The target is phosphopantetheine adenylyltransferase from Rhodospirillum rubrum.

Target sequence: MMPTERIAVYPGTFDPVTNGHLDIISRAARLVDRLTVGVAVNAGKGPLFSLEERVEMVRVAVDKLPTNGATITVVPFANLLMDFACAQGASMIFRGLRAISDFEYEFQMCGMNSRLNSKVETVFLMASERSQFISSRFVKEIGRLGGDIGGFVPAHVRDRLLDRFEEDAESA

Starting binder: SSSRALEALARFAAQPFSPEEARELLRRIAERVGNPELARRVDEVVEEMAKRNTRITIGQVMERLPDDFFREILRALLRR

Folding the sequences together gives this model.
């Protein structure tokens, strides 16, 4: 009678999406029937890529992920994370943890979200050893130094990063 | 600057240290770079993090730095 679909949100700026993000996405998708990857409009630090570019890079990457029957969608959001999660029908918000010291920040966020809506749980997934310090910022800065970023991002993301670094160099 | 070297750097950046240990490691890097403003900013970040954390990582300190300082540390670590 009542459907008991398990629906979750995985939010981030994805500027750009990395293999670390995709590891979490694939593992989160195994735990639910539907996963919404929420791309934050407000990136805070002056993003390298536009919202449209970030969404597109995530969609291309997600389309290549093996599916175990879960539906994965990519949706931009600009409102409060809890309101977005509720609008998606989600009962869970996934967060990635890369190190123990990330926990203080995530604990504070978890407490705030709980006060806003107690029906939505925060679920933490630990980063794999290979993903423990793969952040978008780390990838961008290694790439600016000429390092080989091919192991940290999908090929389409690497190409977009290299193009953007060339554009920035031409403007200087 | 091989793929293996970058993975080792990433693992090192994720290693937990006491705030005192992290400060000492990052001060050595700032000395190699020759940038006293980097050293001052590292001290400020570590002091603030130490108020709430018994363990911190080099990567977490780096994430709290301006882009140019982040890059300077990366450059120094990749040279060994």
């Amino acid at each position: 009678m009542m459907p008991t679909e398990r629906i979750a949100v995985y939010p981030g700026t994805f500027d750009p999406v990395t293999n670390g993000h995709l590891d979490i996405i694939s593992r989160a998708a195994r735990l639910v029937d539907r996963l919404t990857v929420g791309v934050a409009v407000n990136a805070g630090k002056g993003p390298l890529f536009s919202l449209e570019e970030r969404v597109e890079m995530v969609r291309v990457a997600v389309d290549k992920l093996p599916t175990n029957g879960a539906t994965i969608t990519v949706v931009p959001f600009a409102n409060l994370l809890m309101d977005f999660a509720c609008a998606q029908g989600a009962s869970m918000i996934f967060r990635g943890l890369r190190a123990i010291s990330d926990f203080e920040y995530e604990f504070q966020m978890c407490g705030m979200n709980s006060r806003l809506n107690s029906k939505v749980e925060t679920v933490f997934l630990m980063a794999s050893e290979r993903s423990q310090f793969i952040s978008s910022r780390f990838v961008k800065e290694i790439g600016r130094l000429g390092g080989d970023i091919g192991g940290f991002v999908p090929a389409h993301v690497r190409d977009r990063l290299l193009d953007r670094f060339e554009e920035d160099a031409e403007s200087a | 600057s091989s793929s293996r070297a970058l993975e080792a750097l990433a693992r090192f950046a994720a290693q937990p240290f006491s705030p005192e240990e992290a400060r000492e490691l990052l001060r050595r890097i700032a000395e190699r770079v020759g940038n006293p403003e980097l050293a001052r900013r590292v001290d400020e970040v570590v002091e603030e993090m130490a108020k709430r954390n018994t363990r911190i990582t080099i990567g977490q300190v780096m994430e709290r730095l301006p882009d140019d300082f982040f890059r300077e540390i990366l450059r120094a670590l990749l040279r060994r």

Every structure and outcome here comes from computer prediction, and none is measured in an experiment.

## Design 1: positions 13 and 60

What happens with A to S at position 13, in the binder's first helix, and Q to R at position 60, in its fourth?

Result: Predicted affinity is lower than for the starting binder, which remains the running best. A13 rests against the target's F133, whereas the more polar serine only grazes that ring. Q60 hydrogen-bonds to the backbone of target S101. Arginine still bonds to S101 and adds a salt bridge with D102, but binder R52 loses its bridge to E104. Either substitution could be responsible.

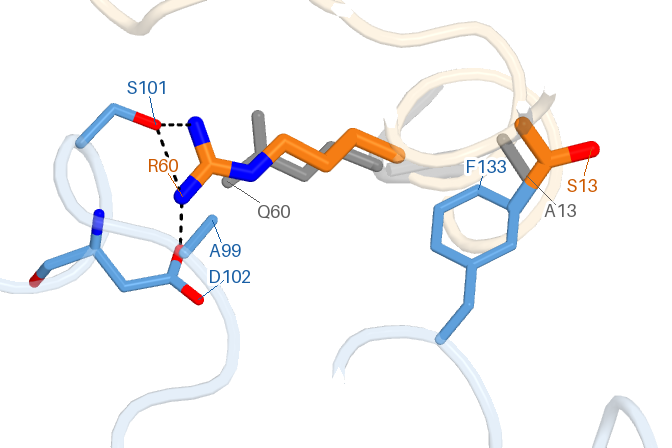
Positions 13 (A to S) and 60 (Q to R) near target A99, S101, D102 and F133, with old side chains gray, new ones orange and target residues blue. In every panel, a dashed line is a polar contact in that particular model; the discussion ignores those that don't recur across predictions.

## Design 2: positions 60 and 70

How does the binder fare with Q to Y at position 60 and F to A at position 70, in the fifth helix?

Result: The pair is predicted to diminish binding and is dropped. Tyrosine trades the bond to target S101 for hydrogen bonds and packing with R98 and D102. F70 lies against target R137, F138 and E141, while alanine scarcely reaches R137. Removing so much buried surface plausibly hurts, though the tyrosine may contribute too.

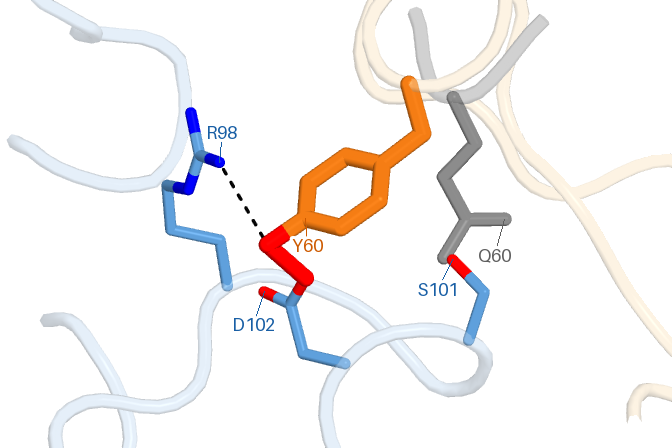
Q to Y at position 60, with target R98, S101 and D102.

## Design 3: positions 55 and 67

What about two substitutions that preserve charge, R to K at loop position 55 and D to E at position 67 in the fifth helix?

Result: Predicted affinity falls, so neither is kept. R55 has no consistent contact with the target, while D67 forms a salt bridge with target R137 and sits near the like-charged E141. The new complex cannot be modelled reliably, leaving the cause unclear.

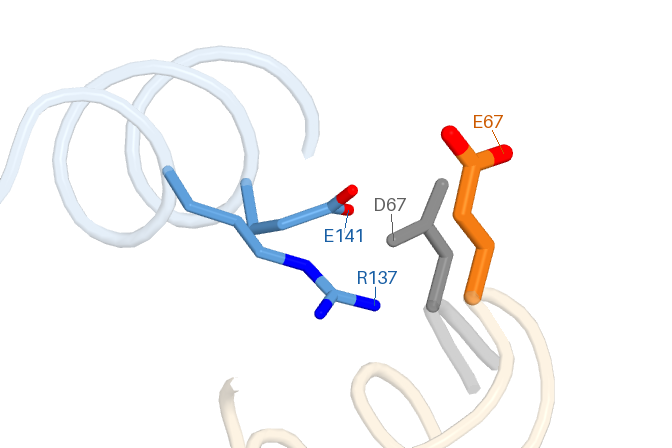
D to E at position 67, with target R137 and E141.

## Design 4: position 63

What does E to I at position 63, in the fourth helix, do?

Result: Predicted affinity is far lower, and the starting binder stays. E63 hydrogen-bonds to target S135 and holds R137 through both a backbone hydrogen bond and a salt bridge. The variant's placement on the target is uncertain, but isoleucine has no polar side chain to offer either partner, which probably explains the large loss.

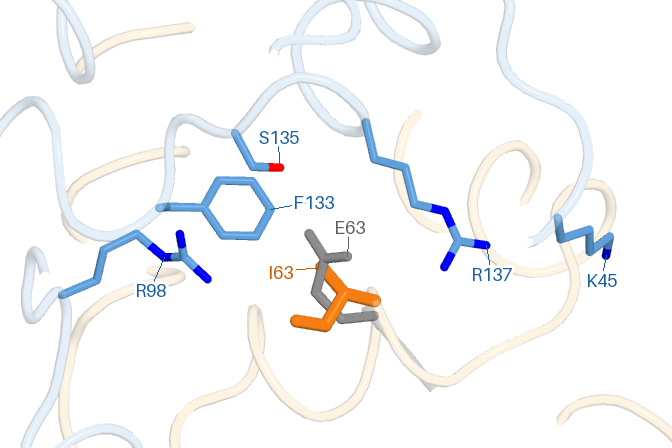
E to I at position 63, with target K45, R98, F133, S135 and R137.

## Design 5: position 78

How does L to M at position 78, near the end of the fifth helix, affect binding?

Result: It is predicted to boost binding and becomes the running best. The leucine makes no lasting contact, but methionine reaches target L145, which binder R71 stops touching. A longer, flexible nonpolar chain seems to suit this hydrophobic spot. Binder L6 also gains packing against target G147, and binder M62 against F138.

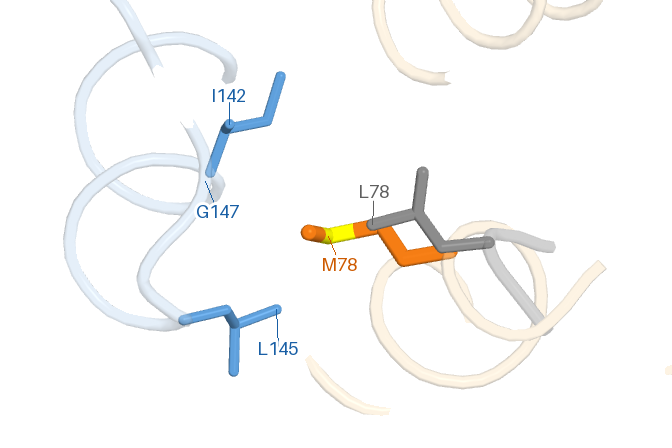
L to M at position 78, with target I142, L145 and G147.

## Design 6: position 52

With M78 in place, what comes of R to Y at position 52, in the third helix?

Result: Predicted affinity is about the same, and R52 stays. In the running best, this arginine only brushes target E104 and Q108, and tyrosine likewise just skims E104. The position appears too peripheral for its charge to matter much.

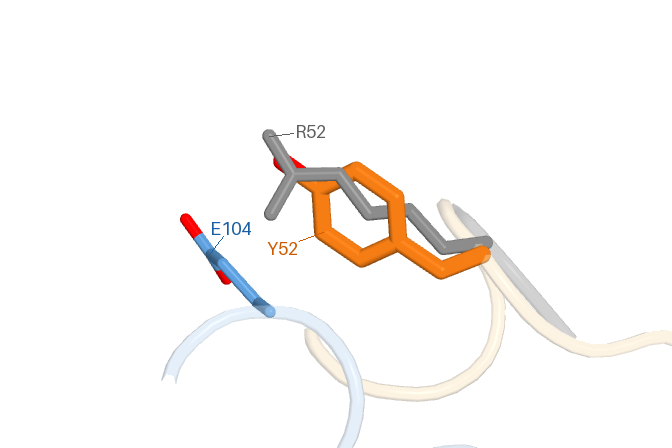
R to Y at position 52 near target E104, with the old binder laid onto the new pose.

## Design 7: position 65

Does L to I at position 65, in the loop before the fifth helix, make a difference?

Result: Predicted binding weakens, so leucine stays. Both residues hydrogen-bond to target R137 through their backbone, so the contacts do not explain the decline. Isoleucine branches closer to the main chain and might fit the binder's own loop less well.

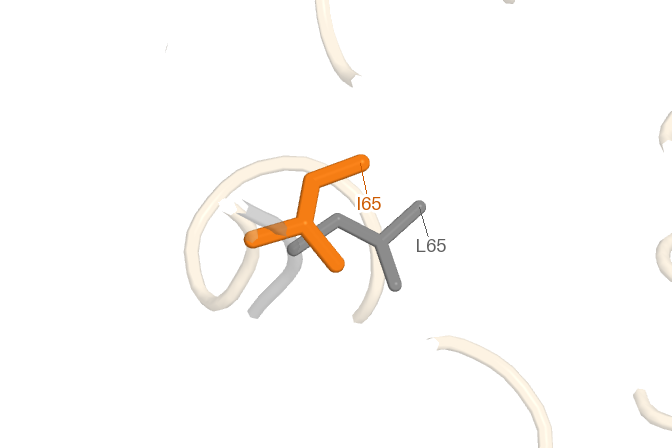
L to I at position 65, with no target residue close enough to be drawn.

## Design 8: positions 60 and 63

What follows from Q to K at position 60 together with E to D at position 63?

Result: Predicted affinity is lower, and both are discarded. Lysine gives up the hydrogen bond to target S101 for a salt bridge with D102, but also comes near the positive R98. Aspartate keeps the backbone bond to R137 while losing glutamate's bond to S135 and its packing on R137 and F138. Charge repulsion and shorter reach are both plausible costs.

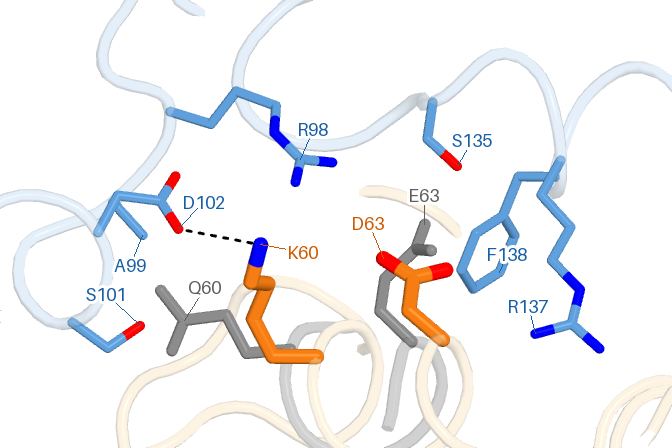
Positions 60 (Q to K) and 63 (E to D), with target R98, A99, S101, D102, S135, R137 and F138.

## Design 9: position 74

What is the effect of L to M at position 74, in the fifth helix?

Result: This substitution is predicted to diminish binding and is not kept. L74 nestles among F138, E141, I142 and L145 on a target helix. Methionine retains only F138 and I142, suggesting that an unbranched chain covers this patch less well.

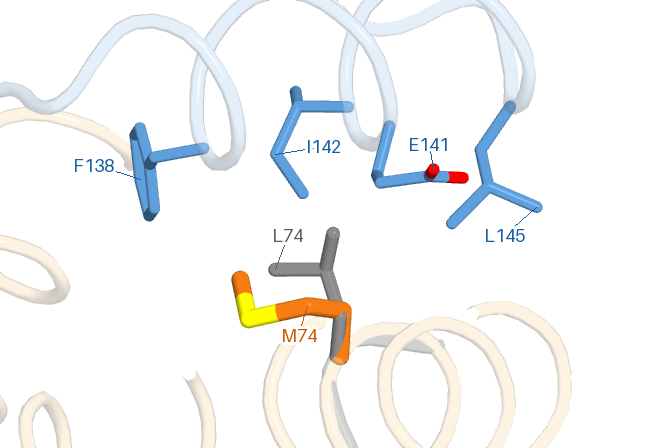
L to M at position 74, with target F138, E141, I142 and L145.

## Design 10: position 14

How does the binder respond to A to N at position 14, in the first helix?

Result: Predicted affinity is higher, and N14 joins M78 in the running best. Alanine simply leans on target F133, whereas asparagine hydrogen-bonds to that residue's backbone. F133 lies in a loop, where backbone groups are often free to accept a partner, so the new bond is a likely source of the gain.

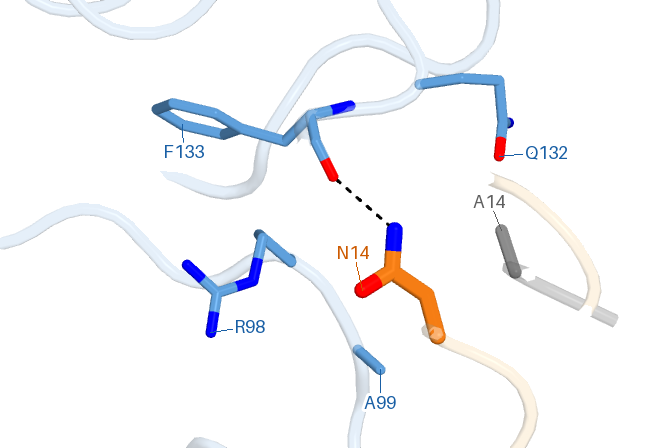
A to N at position 14, with target R98, A99, Q132 and F133.

## Design 11: position 70

What happens with F to L at position 70?

Result: Predicted affinity drops sharply, and F70 stays. Leucine touches the same target residues, R137, F138 and E141, although binder L74 loses its contact with F138. That alone hardly explains so large a fall. The broad aromatic ring may fit this surface in a way leucine cannot.

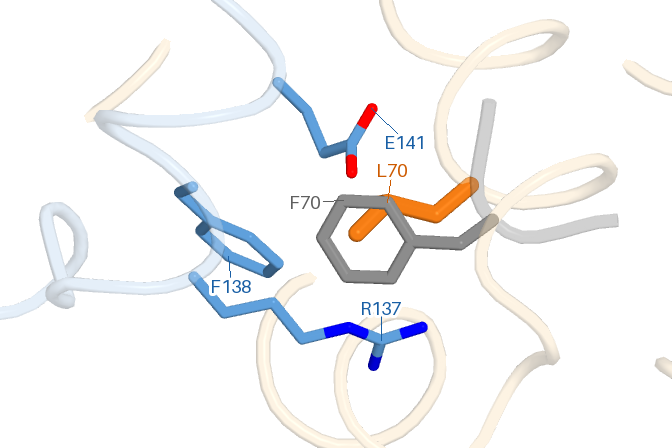
F to L at position 70, with target R137, F138 and E141.

## Design 12: positions 10 and 59

What do A to V at position 10, in the first helix, and G to A at position 59, in the fourth, do together?

Result: They are predicted to boost binding, and both enter the running best. A10 touches target F152, and valine extends that contact to Q132 and I134. Glycine hardly meets target F138, while alanine's methyl group sits against it. Binder E63 also regains its salt bridge with R137. Both substitutions seem to fill small gaps, but their contributions cannot be separated.

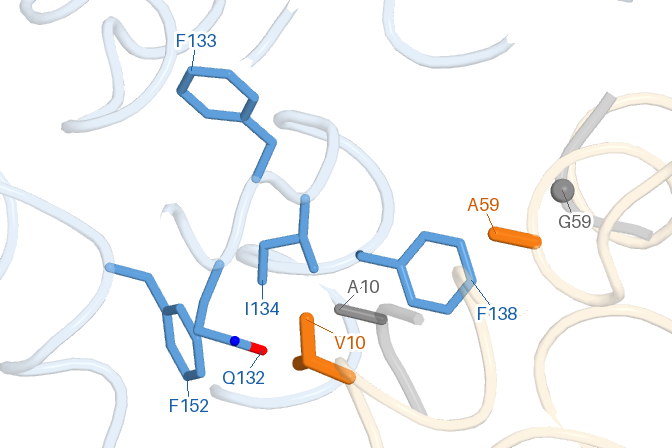
Positions 10 (A to V) and 59 (G to A), with target Q132, F133, I134, F138 and F152.

## Design 13: positions 8 and 71

What about A to R at position 8, in the first helix, with R to S at position 71, in the fifth?

Result: Predicted affinity is essentially unchanged, so the running best stands. Neither residue at position 8 engages the target. R71 packs against target E141 and forms a salt bridge with it, which serine replaces with a hydrogen bond. That bridge appears dispensable.

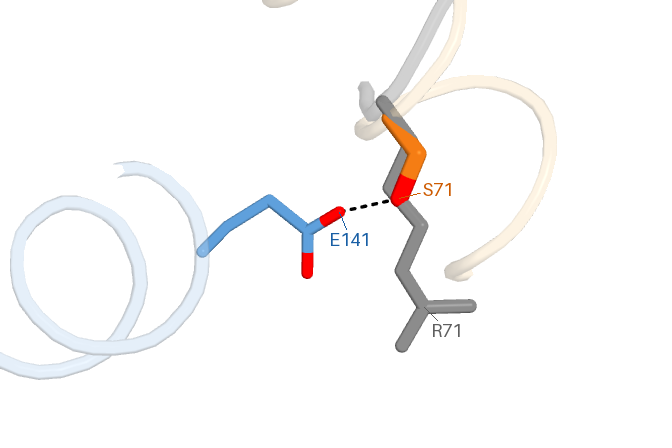
R to S at position 71, with target E141.

## Design 14: position 70

How does F to Y at position 70 fare?

Result: Predicted affinity is lower, and phenylalanine is retained. Tyrosine still meets target R137, F138 and E141, but binder V10 leaves Q132 and I134 for F138, and N14 loses its bond to the F133 backbone. The added hydroxyl may shift the binder enough to disturb its first helix's contacts.

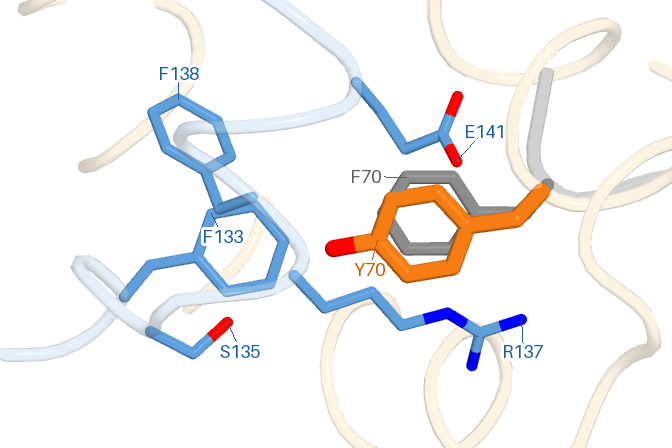
F to Y at position 70, with target F133, S135, R137, F138 and E141.

## Design 15: positions 8 and 73

What comes of A to R at position 8 with I to L at position 73, in the fifth helix?

Result: Predicted binding holds level, and neither is adopted. These positions make no regular contact with the target before or after, which fits the lack of effect.

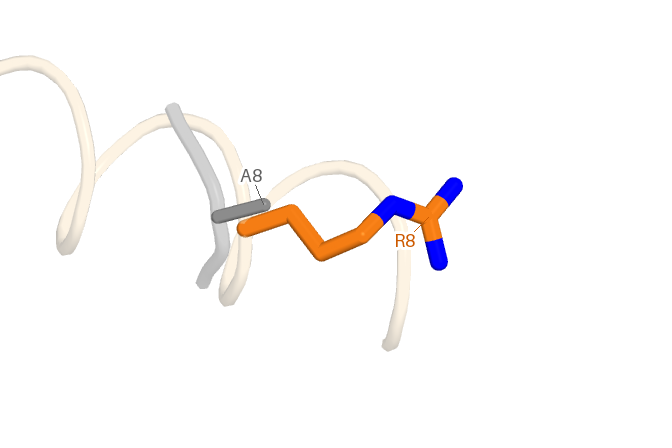
A to R at position 8, with no target residue near enough to be drawn.

## Design 16: positions 71 and 74

What happens when R to S at position 71 is paired with L to V at position 74?

Result: Predicted affinity is about the same, leaving the running best in place. Serine hydrogen-bonds to and packs against target E141, in place of arginine's salt bridge. Valine loses I142 but keeps F138, E141 and L145. Methionine lost E141 and L145, so those contacts may matter more, though the accompanying serine complicates the comparison.

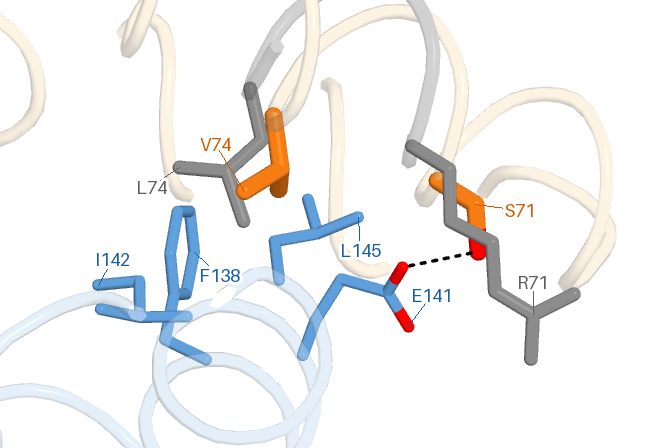
Positions 71 (R to S) and 74 (L to V), with target F138, E141, I142 and L145.

## What the target wants

The overall best is design 12, which carries V10, N14, A59 and M78. It has a confidently modelled interface and far higher predicted affinity than the starting binder.

Final binder: SSSRALEALVRFANQPFSPEEARELLRRIAERVGNPELARRVDEVVEEMAKRNTRITIAQVMERLPDDFFREILRALMRR

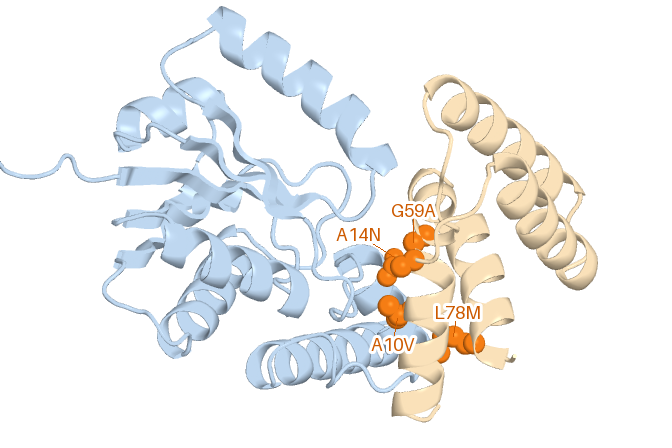
The whole final complex, with the target pale blue, the binder pale orange and side chains that differ from the start as orange spheres.

The predictions favor close nonpolar packing along the target helix from R137 to L145. That means phenylalanine at binder position 70, a branched residue such as leucine at 74 and methionine at 78, with A59 and M62 beside target F138. Against the neighboring target loops, they favor V10, alongside the untested L6, and an asparagine at 14 to bond with the F133 backbone.

Among polar contacts, they favor glutamate at 63 to reach target S135 and R137. Q60 and D67 are best left alone, although their replacements are only tested in pairs. Binder positions 8, 52, 71 and 73 appear tolerant.

The substitutions predicted to cost most are isoleucine at 63 and leucine at 70. Tyrosine at 70, methionine at 74 and isoleucine at 65 are also disfavored, so similar chemistry is no guarantee of a similar fit on this target.